# Antibody loops against an isomaltosyltransferase surface

A loop tryptophan stands out among the largely small and polar residues of this site on isomaltosyltransferase (CtsY) from Sporosarcina globispora. The binder is an antibody Fv. None of its variants has been made or assayed; all structures and binding effects are predictions.

Target sequence, possibly a single domain: VEYEAEFGVQSGVSTNTNHAGYTGTGFVDGFETLGDNVAFDVSVKAAGTYTMKVRYSSGAGNGSRAIYVNNTKVTDLALPQTTSWDTWGTATFSVSLSTGLNTVKVSYDGTSSLGINFDNIAIV

Starting Fv: VH: QVQLQESGPGLVKPSETLSLTCTVSGFSITSYYVHWVRQAPGKGLEWLGVIWTTGRTDYNTPFTSRLTISVDTSKNQFSLKLSSVTAADTAVYYCAREWYGYSYGPFDYWGQGTLVTVSS VL: EIVLTQSPDFQSVTPKEKVTITCRASQSIGSNIHWYQQKPDQSPKLLIKRASQSISGIPSRFSGSGSGTDFTLTINSLEAEDAATYYCHQSYKWPLTFGQGTKLEIK

This is the structural model for those sequences.
Amino acid sequence: VEYEAEFGVQSGVSTNTNHAGYTGTGFVDGFETLGDNVAFDVSVKAAGTYTMKVRYSSGAGNGSRAIYVNNTKVTDLALPQTTSWDTWGTATFSVSLSTGLNTVKVSYDGTSSLGINFDNIAIV
Amino acid sequence: QVQLQESGPGLVKPSETLSLTCTVSGFSITSYYVHWVRQAPGKGLEWLGVIWTTGRTDYNTPFTSRLTISVDTSKNQFSLKLSSVTAADTAVYYCAREWYGYSYGPFDYWGQGTLVTVSS
Amino acid sequence: EIVLTQSPDFQSVTPKEKVTITCRASQSIGSNIHWYQQKPDQSPKLLIKRASQSISGIPSRFSGSGSGTDFTLTINSLEAEDAATYYCHQSYKWPLTFGQGTKLEIK
């Protein structure tokens, strides 16, 4: 299931369309201040380990974003440089989710780096 | 406090290479992108190019064959070289920092600018 | 490349009046427009980002509006110190471009 960043709950960030190749109607940029984030309500039928995929662009260099599940930080996800701002990458990691509703956040916190363009997440 | 300051020769002969430096302080050169912009006397602003944190550069189309932008991280200095100059390259040259967190974004801090005159 | 056309090129204005400056983009750019003020012999100064977002330290009489292709910088109750040249700047598409400028003088 894919969750478009521009339809998540945005805090301190905004939707833009100034680079090609995004899915949906845009992507999110403006991760400039600690705590800026996009949150998603992710519902799963069974507790367990799921694969999370983050689609992003990082044309200036190697970036990173913190991933929170239910207000607990679960990883600092590396977002390796893309060849341009019009090129999109996918970063993948394993995430533990509880039965039912989980709040998943892609956040800029004290260990995060660089501006990145955030397109979507997928939970599989 | 954020500061950018351009320096270099004020006079360059036609056909030679214009060479400028931009010395920065008050911010991390590994986190911010520095652009070069010029302004011919009495004219508007013209974007020249940018150097990203990995050293990759992008140049405005008319300058791709003549322009080199680079960084020396040990000196907190960015450099601009423009080869084969003519009188049309006479301008005030600025370095400017892009607002953090965007691509492409506005320029939040600018140097004071340095005038380069191309004359024989 | 995206051409930004400002209007007017020049305007003589009276203190305390409302002034509007427009910027038209040759294609839709969303809100990816920024406004700068440049006083004689000074570097440009960012006034407004992303069409309408305020900048800390900039007087509240400056505001921006618009989206798509038509954008406006508004100065409510002009002050003498606002005599300057104003530029719009698009960050939507490579190469980055500026408008030709609008010069304001005080009557």

Numbering runs sequentially along each chain. At the start, the target's Trp85 lies against heavy-chain Trp52 and Ser103. The third heavy-chain loop, CDR-H3, also reaches target His19, Glu32, Tyr108 and Leu114, while the light chain meets target Ser14, Asn16, Asn18 and Asp29. Each design is built on and compared with the best so far, called the template.

## 1. Heavy-chain Y33T/Y100L

Heavy-chain Y33T/Y100L leaves predicted affinity about level. Tyr33 rests against target Ala60, which threonine only grazes. Leucine at 100 keeps the tyrosine's packing with target Leu114 but loses its hydrogen bonds to that residue's backbone and to target Tyr108. Those bonds seem dispensable in this combination, and the template stands.

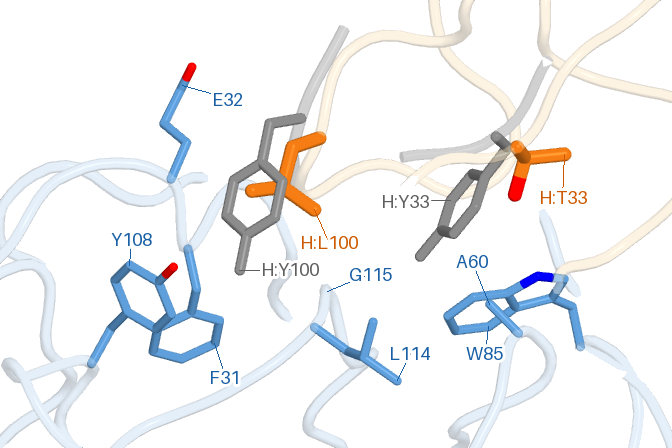
Heavy-chain Y33T/Y100L near target Ala60, Tyr108 and Leu114, with old side chains gray, new ones orange and target residues blue. Here and below, any dashes link polar atoms that lie close in one sampled model; the text goes by what most predictions agree on, which may be fewer bonds.

## 2. Heavy-chain T54S, light-chain N32D/I33L

The calculation is indifferent to heavy-chain T54S with light-chain N32D/I33L, so none is kept. Heavy-chain Ser54 retains a hydrogen bond to target Gln81 and trades packing there for bonds to the target's Ala60 backbone. Light-chain Asp32 bonds to target Asn16 as asparagine does, and position 33 makes no lasting contact either way.

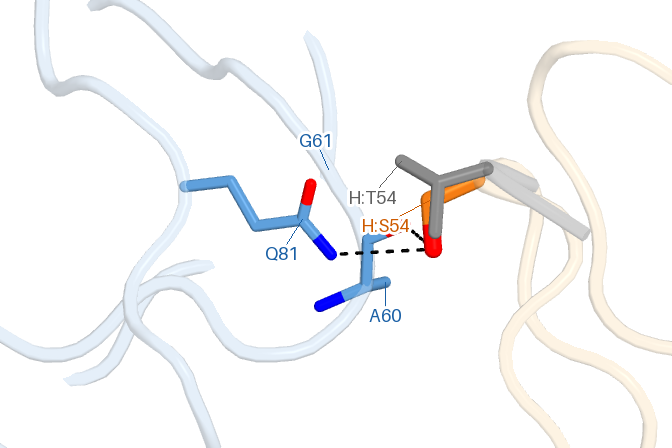
Heavy-chain T54S beside target Ala60, Gly61 and Gln81.

## 3. Heavy-chain Y100I, light-chain N32S

Heavy-chain Y100I with light-chain N32S brings a large predicted loss. In the template, the tyrosine engages target Tyr108 and Leu114, and the asparagine bonds to target Asn16. The new complex is too uncertain to assign contacts. Since leucine is tolerated at 100 in design 1, isoleucine's branching near the backbone or serine's shorter reach may be responsible.

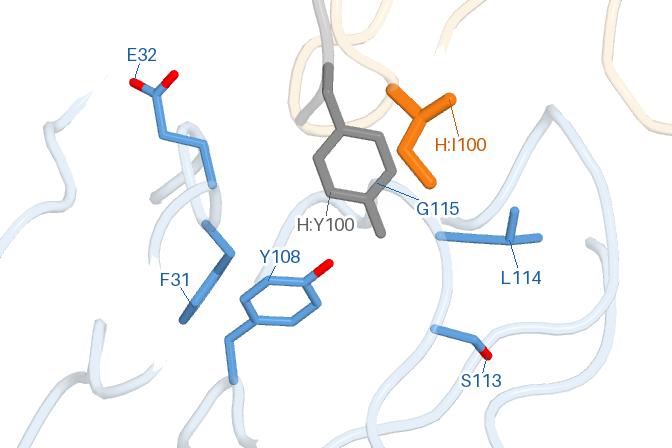
Heavy-chain Y100I with target Glu32, Tyr108 and Leu114.

## 4. Heavy-chain T54S/G105A

Heavy-chain T54S/G105A is strongly disfavored by the calculation, and the antibody cannot be placed reliably. Thr54 contacts target Gln81 in the template, whereas Gly105 has no steady partner. Serine at 54 is tolerated in design 2, so suspicion falls on Ala105: CDR-H3 may need glycine's small size or backbone freedom.

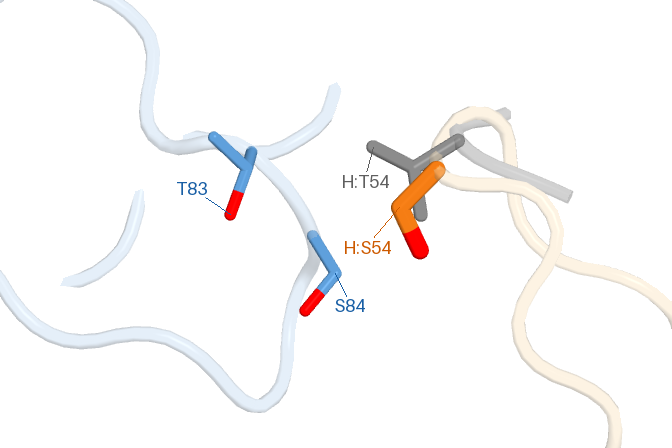
Heavy-chain T54S near target Thr83 and Ser84, with the old binder overlaid on the new pose.

## 5. Heavy-chain T54S, light-chain K93N

With heavy-chain T54S and light-chain K93N, the Fv is predicted to bind more tightly and becomes the template. Heavy-chain Ser54 again gives up packing against target Gln81 while bonding to it and to the Ala60 backbone. Neither residue at light-chain 93 holds a target contact. The same serine bonds accompany no gain in design 2, so the contacts do not fully explain this one.

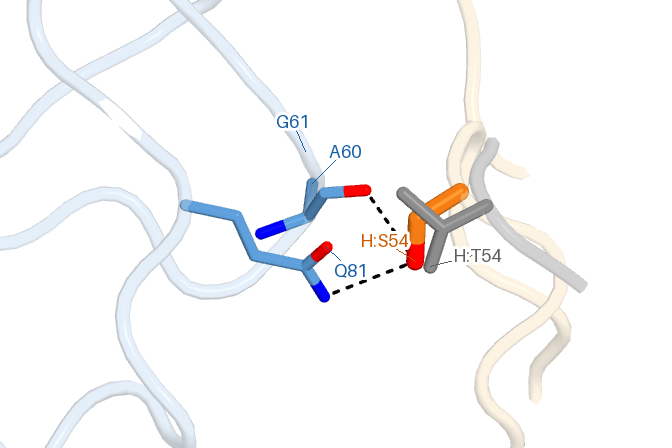
Heavy-chain T54S alongside target Ala60, Gly61 and Gln81.

## 6. Light-chain G30S/I33L/N93K

Light-chain G30S/I33L/N93K makes little predicted difference and is not carried forward. Ser30 just brushes target Thr17, and the other two positions still lack steady contacts. Among shifts elsewhere, heavy-chain Ser103 loses a hydrogen bond to target Asn117 and gains one to Trp85. Light-chain Asn93 appears replaceable in this setting.

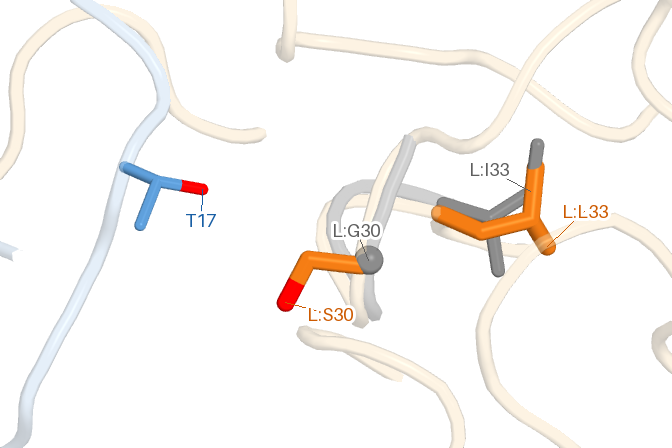
Light-chain G30S/I33L with target Thr17.

## 7. Heavy-chain T30Y, light-chain N93K

Predicted affinity is far lower with heavy-chain T30Y and light-chain N93K. Heavy-chain Thr30 only skims target Leu114, light-chain Asn93 has no stable contact, and the mutant yields no trustworthy arrangement. Because the lysine is tolerated in design 6, a bulky ring at the interface edge is the likelier cause.

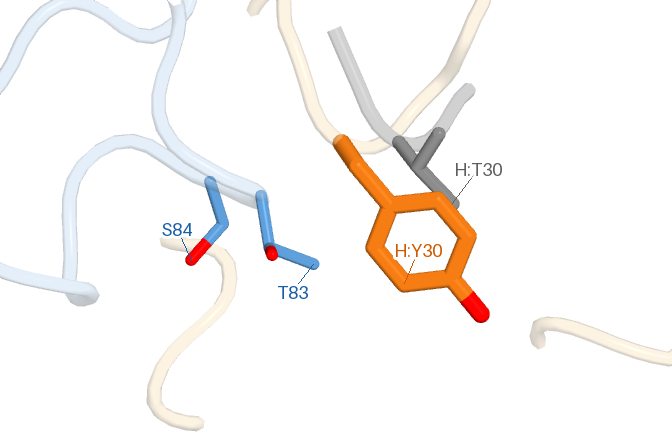
Heavy-chain T30Y near target Thr83 and Ser84, with the old binder superimposed on the new pose.

## 8. Heavy-chain S54E, light-chain N93K

Heavy-chain S54E with light-chain N93K is predicted to bind more weakly. Glutamate bonds to and lies against target Gln81 but forfeits serine's bonds to the Ala60 backbone; the lysine adds no contact. Threonine at 54 makes the same kinds of contact as glutamate, so this may largely undo design 5. A separate cost from glutamate's charge is possible but unproven.

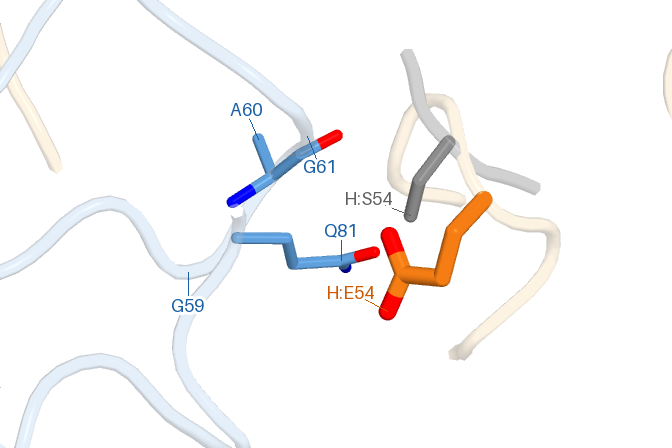
Heavy-chain S54E beside target Gly59, Ala60, Gly61 and Gln81.

## 9. Heavy-chain E98H, light-chain I33L/N93S/W94R

Combining heavy-chain E98H with light-chain I33L/N93S/W94R gives a predicted gain, and all four mutations enter the template. Light-chain Trp94 has no steady partner, but arginine there forms a salt bridge with target Asp86, next to Trp85. The other three positions make no lasting contact before or after. Elsewhere, heavy-chain Arg56 settles against target Ser84, and heavy-chain Ser103 gains a bond to target Asn18 while losing one to Asn117.

Pairing an unused acidic group is the most visible explanation, though the arginine is never tried alone. Removing a glutamate could also suit this acidic site.

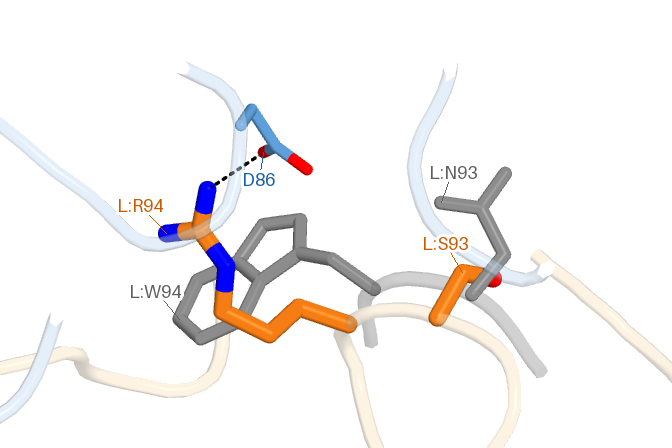
Light-chain N93S/W94R with target Asp86.

## 10. Heavy-chain H98Q, light-chain N32H

Heavy-chain H98Q with light-chain N32H is neutral in the calculation, leaving the template unchanged. Light-chain His32 preserves the hydrogen bond to target Asn16 but not asparagine's packing against Asn18. Heavy-chain 98 still has no steady partner. Both positions seem to accept more than one polar side chain.

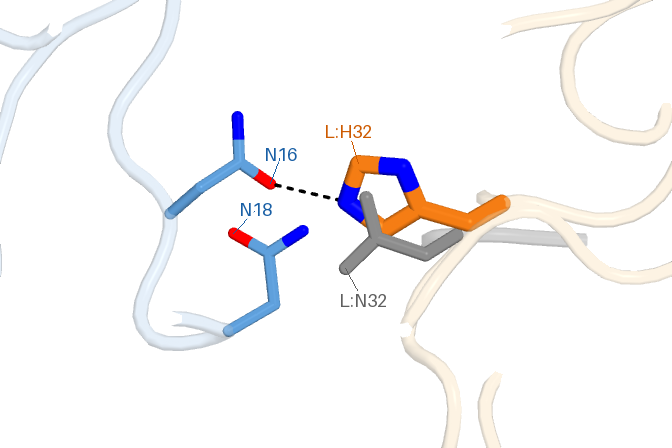
Light-chain N32H beside target Asn16 and Asn18.

## 11. Heavy-chain W52Q/W99Y/G101F/S103R

A large predicted loss follows heavy-chain W52Q/W99Y/G101F/S103R. In the template, Trp52 lies against target Ala60 and Trp85, Trp99 bonds to target Glu32, and Gly101 pairs backbones with target Gly30. Ser103 fits among target Asn18, His19 and Trp85. The mutant's placement is unreliable. Enlarging two small central residues while removing aromatic packing plausibly spoils the fit, but no single mutation can be blamed.

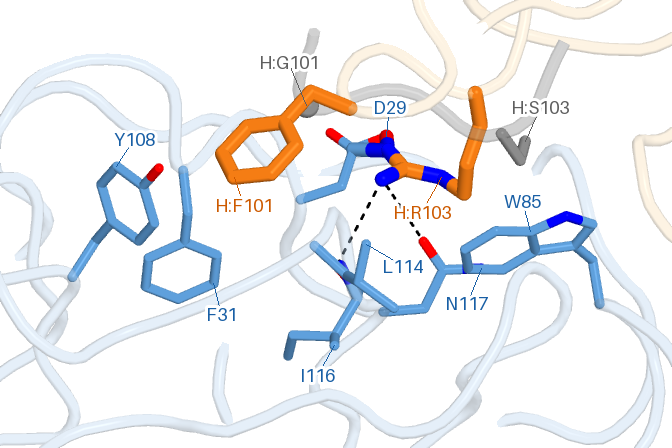
Heavy-chain G101F/S103R with target Phe31, Trp85, Tyr108 and Asn117.

## 12. Heavy-chain R56S, light-chain R50F/Y92L

The calculation heavily disfavors heavy-chain R56S with light-chain R50F/Y92L. Heavy-chain Arg56 contacts target Gly59 and Ser84, light-chain Arg50 forms a salt bridge with target Asp29, and light-chain Tyr92 rests on target Asn18. No dependable model shows what replaces these contacts. Losing two positive charges against an acidic surface may contribute.

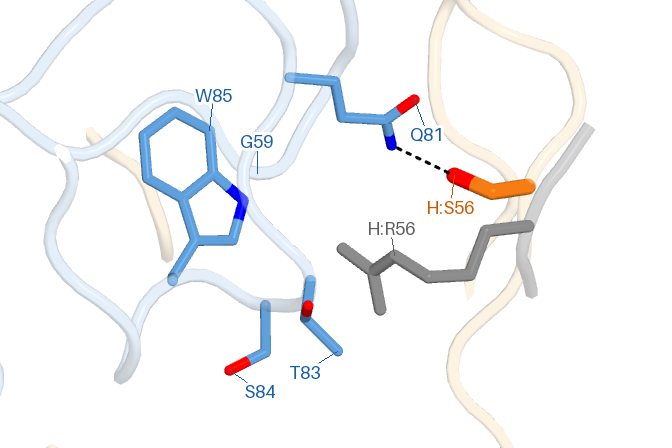
Heavy-chain R56S with target Gly59, Gln81, Ser84 and Trp85.

## 13. Heavy-chain S54T/R56Q/H98Q, light-chain N32D/S93R

Predicted affinity is slightly higher with heavy-chain S54T/R56Q/H98Q and light-chain N32D/S93R, and all five are kept. Heavy-chain Gln56 exchanges arginine's contacts for hydrogen bonds to target Gln81 and the Thr83 backbone. Heavy-chain Thr54 restores packing against target Gln81 at the cost of a backbone bond to Ala60, while heavy-chain Gln98 makes no steady contact.

Light-chain Asp32 keeps the bond to target Asn16 but no longer packs against Asn18, which light-chain Arg93 only grazes. Light-chain Tyr92 gains bonds to target Thr17 and Asn18 as two other bonds to Asn18 disappear. These trades may explain why the net change is small.

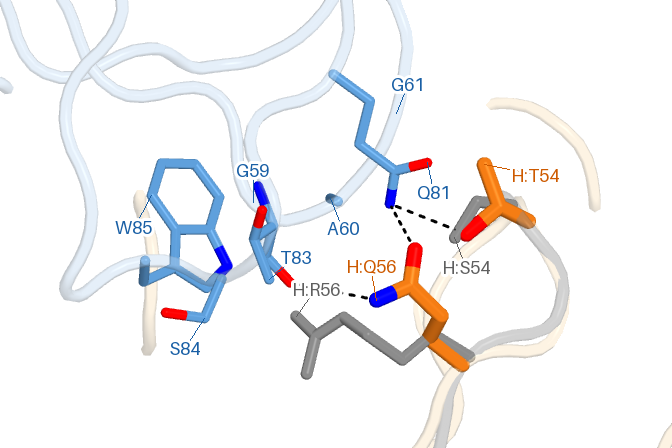
Heavy-chain S54T/R56Q among target Gly59, Ala60, Gln81 and Thr83.

## 14. Heavy-chain G101R

Heavy-chain G101R alone produces a predicted loss. Glycine makes only glancing contacts, whereas arginine packs against target Gly30 and Glu32 and forms a salt bridge with the latter. However, neighboring heavy-chain Tyr100 loses its packing with target Tyr108 and Leu114 and its bond to the Leu114 backbone, gaining a backbone bond to Gly115. The new charge pair apparently fails to repay the disturbance to the loop.

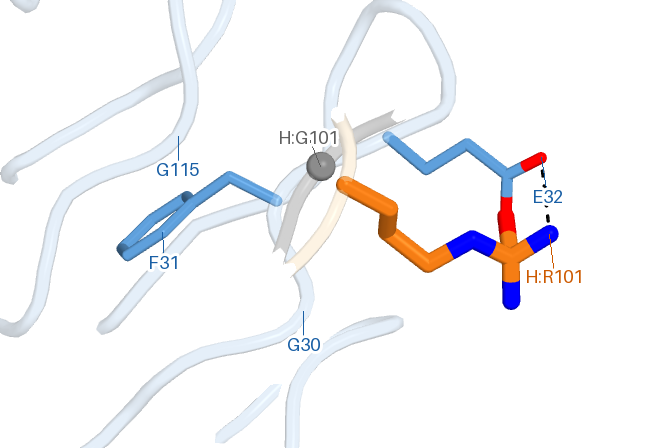
Heavy-chain G101R with target Gly30, Phe31, Glu32 and Gly115.

## The resulting antibody

Design 13 is the best overall and is predicted to bind far more tightly than the start, with moderate confidence in its interface. It carries heavy-chain R56Q/E98Q and light-chain N32D/I33L/K93R/W94R.

Final Fv: VH: QVQLQESGPGLVKPSETLSLTCTVSGFSITSYYVHWVRQAPGKGLEWLGVIWTTGQTDYNTPFTSRLTISVDTSKNQFSLKLSSVTAADTAVYYCARQWYGYSYGPFDYWGQGTLVTVSS VL: EIVLTQSPDFQSVTPKEKVTITCRASQSIGSDLHWYQQKPDQSPKLLIKRASQSISGIPSRFSGSGSGTDFTLTINSLEAEDAATYYCHQSYRRPLTFGQGTKLEIK

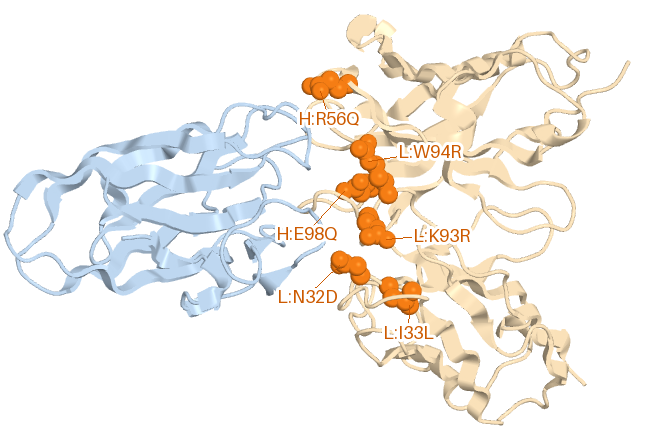
The final complex, with the target pale blue, the binder pale orange and side chains that differ from the start as orange spheres.

## What this target wants

The predictions favor an aromatic heavy-chain core: Trp52 against target Ala60 and Trp85, Trp99 and Tyr102 bonding to target Glu32, and Tyr100 against target Leu114, where leucine also appears tolerable. They favor keeping heavy-chain Gly101, Ser103 and Gly105 small, although only position 101 is varied alone.

Around that core, the favored designs use polar partners. Serine or threonine at heavy-chain 54 and glutamine at 56 meet target Gln81, while asparagine, aspartate or histidine at light-chain 32 bonds to target Asn16. Positive light-chain residues match the target's acids: Arg94 with Asp86, Lys49 with Glu32 and, in earlier templates, Arg50 with Asp29.

The calculation disfavors arginine at heavy-chain 101 despite its salt bridge. Less certainly, because the mutations come in groups, it argues against tyrosine at heavy-chain 30, glutamate at 54, isoleucine at 100, and replacing light-chain Arg50 and Tyr92 with nonpolar residues.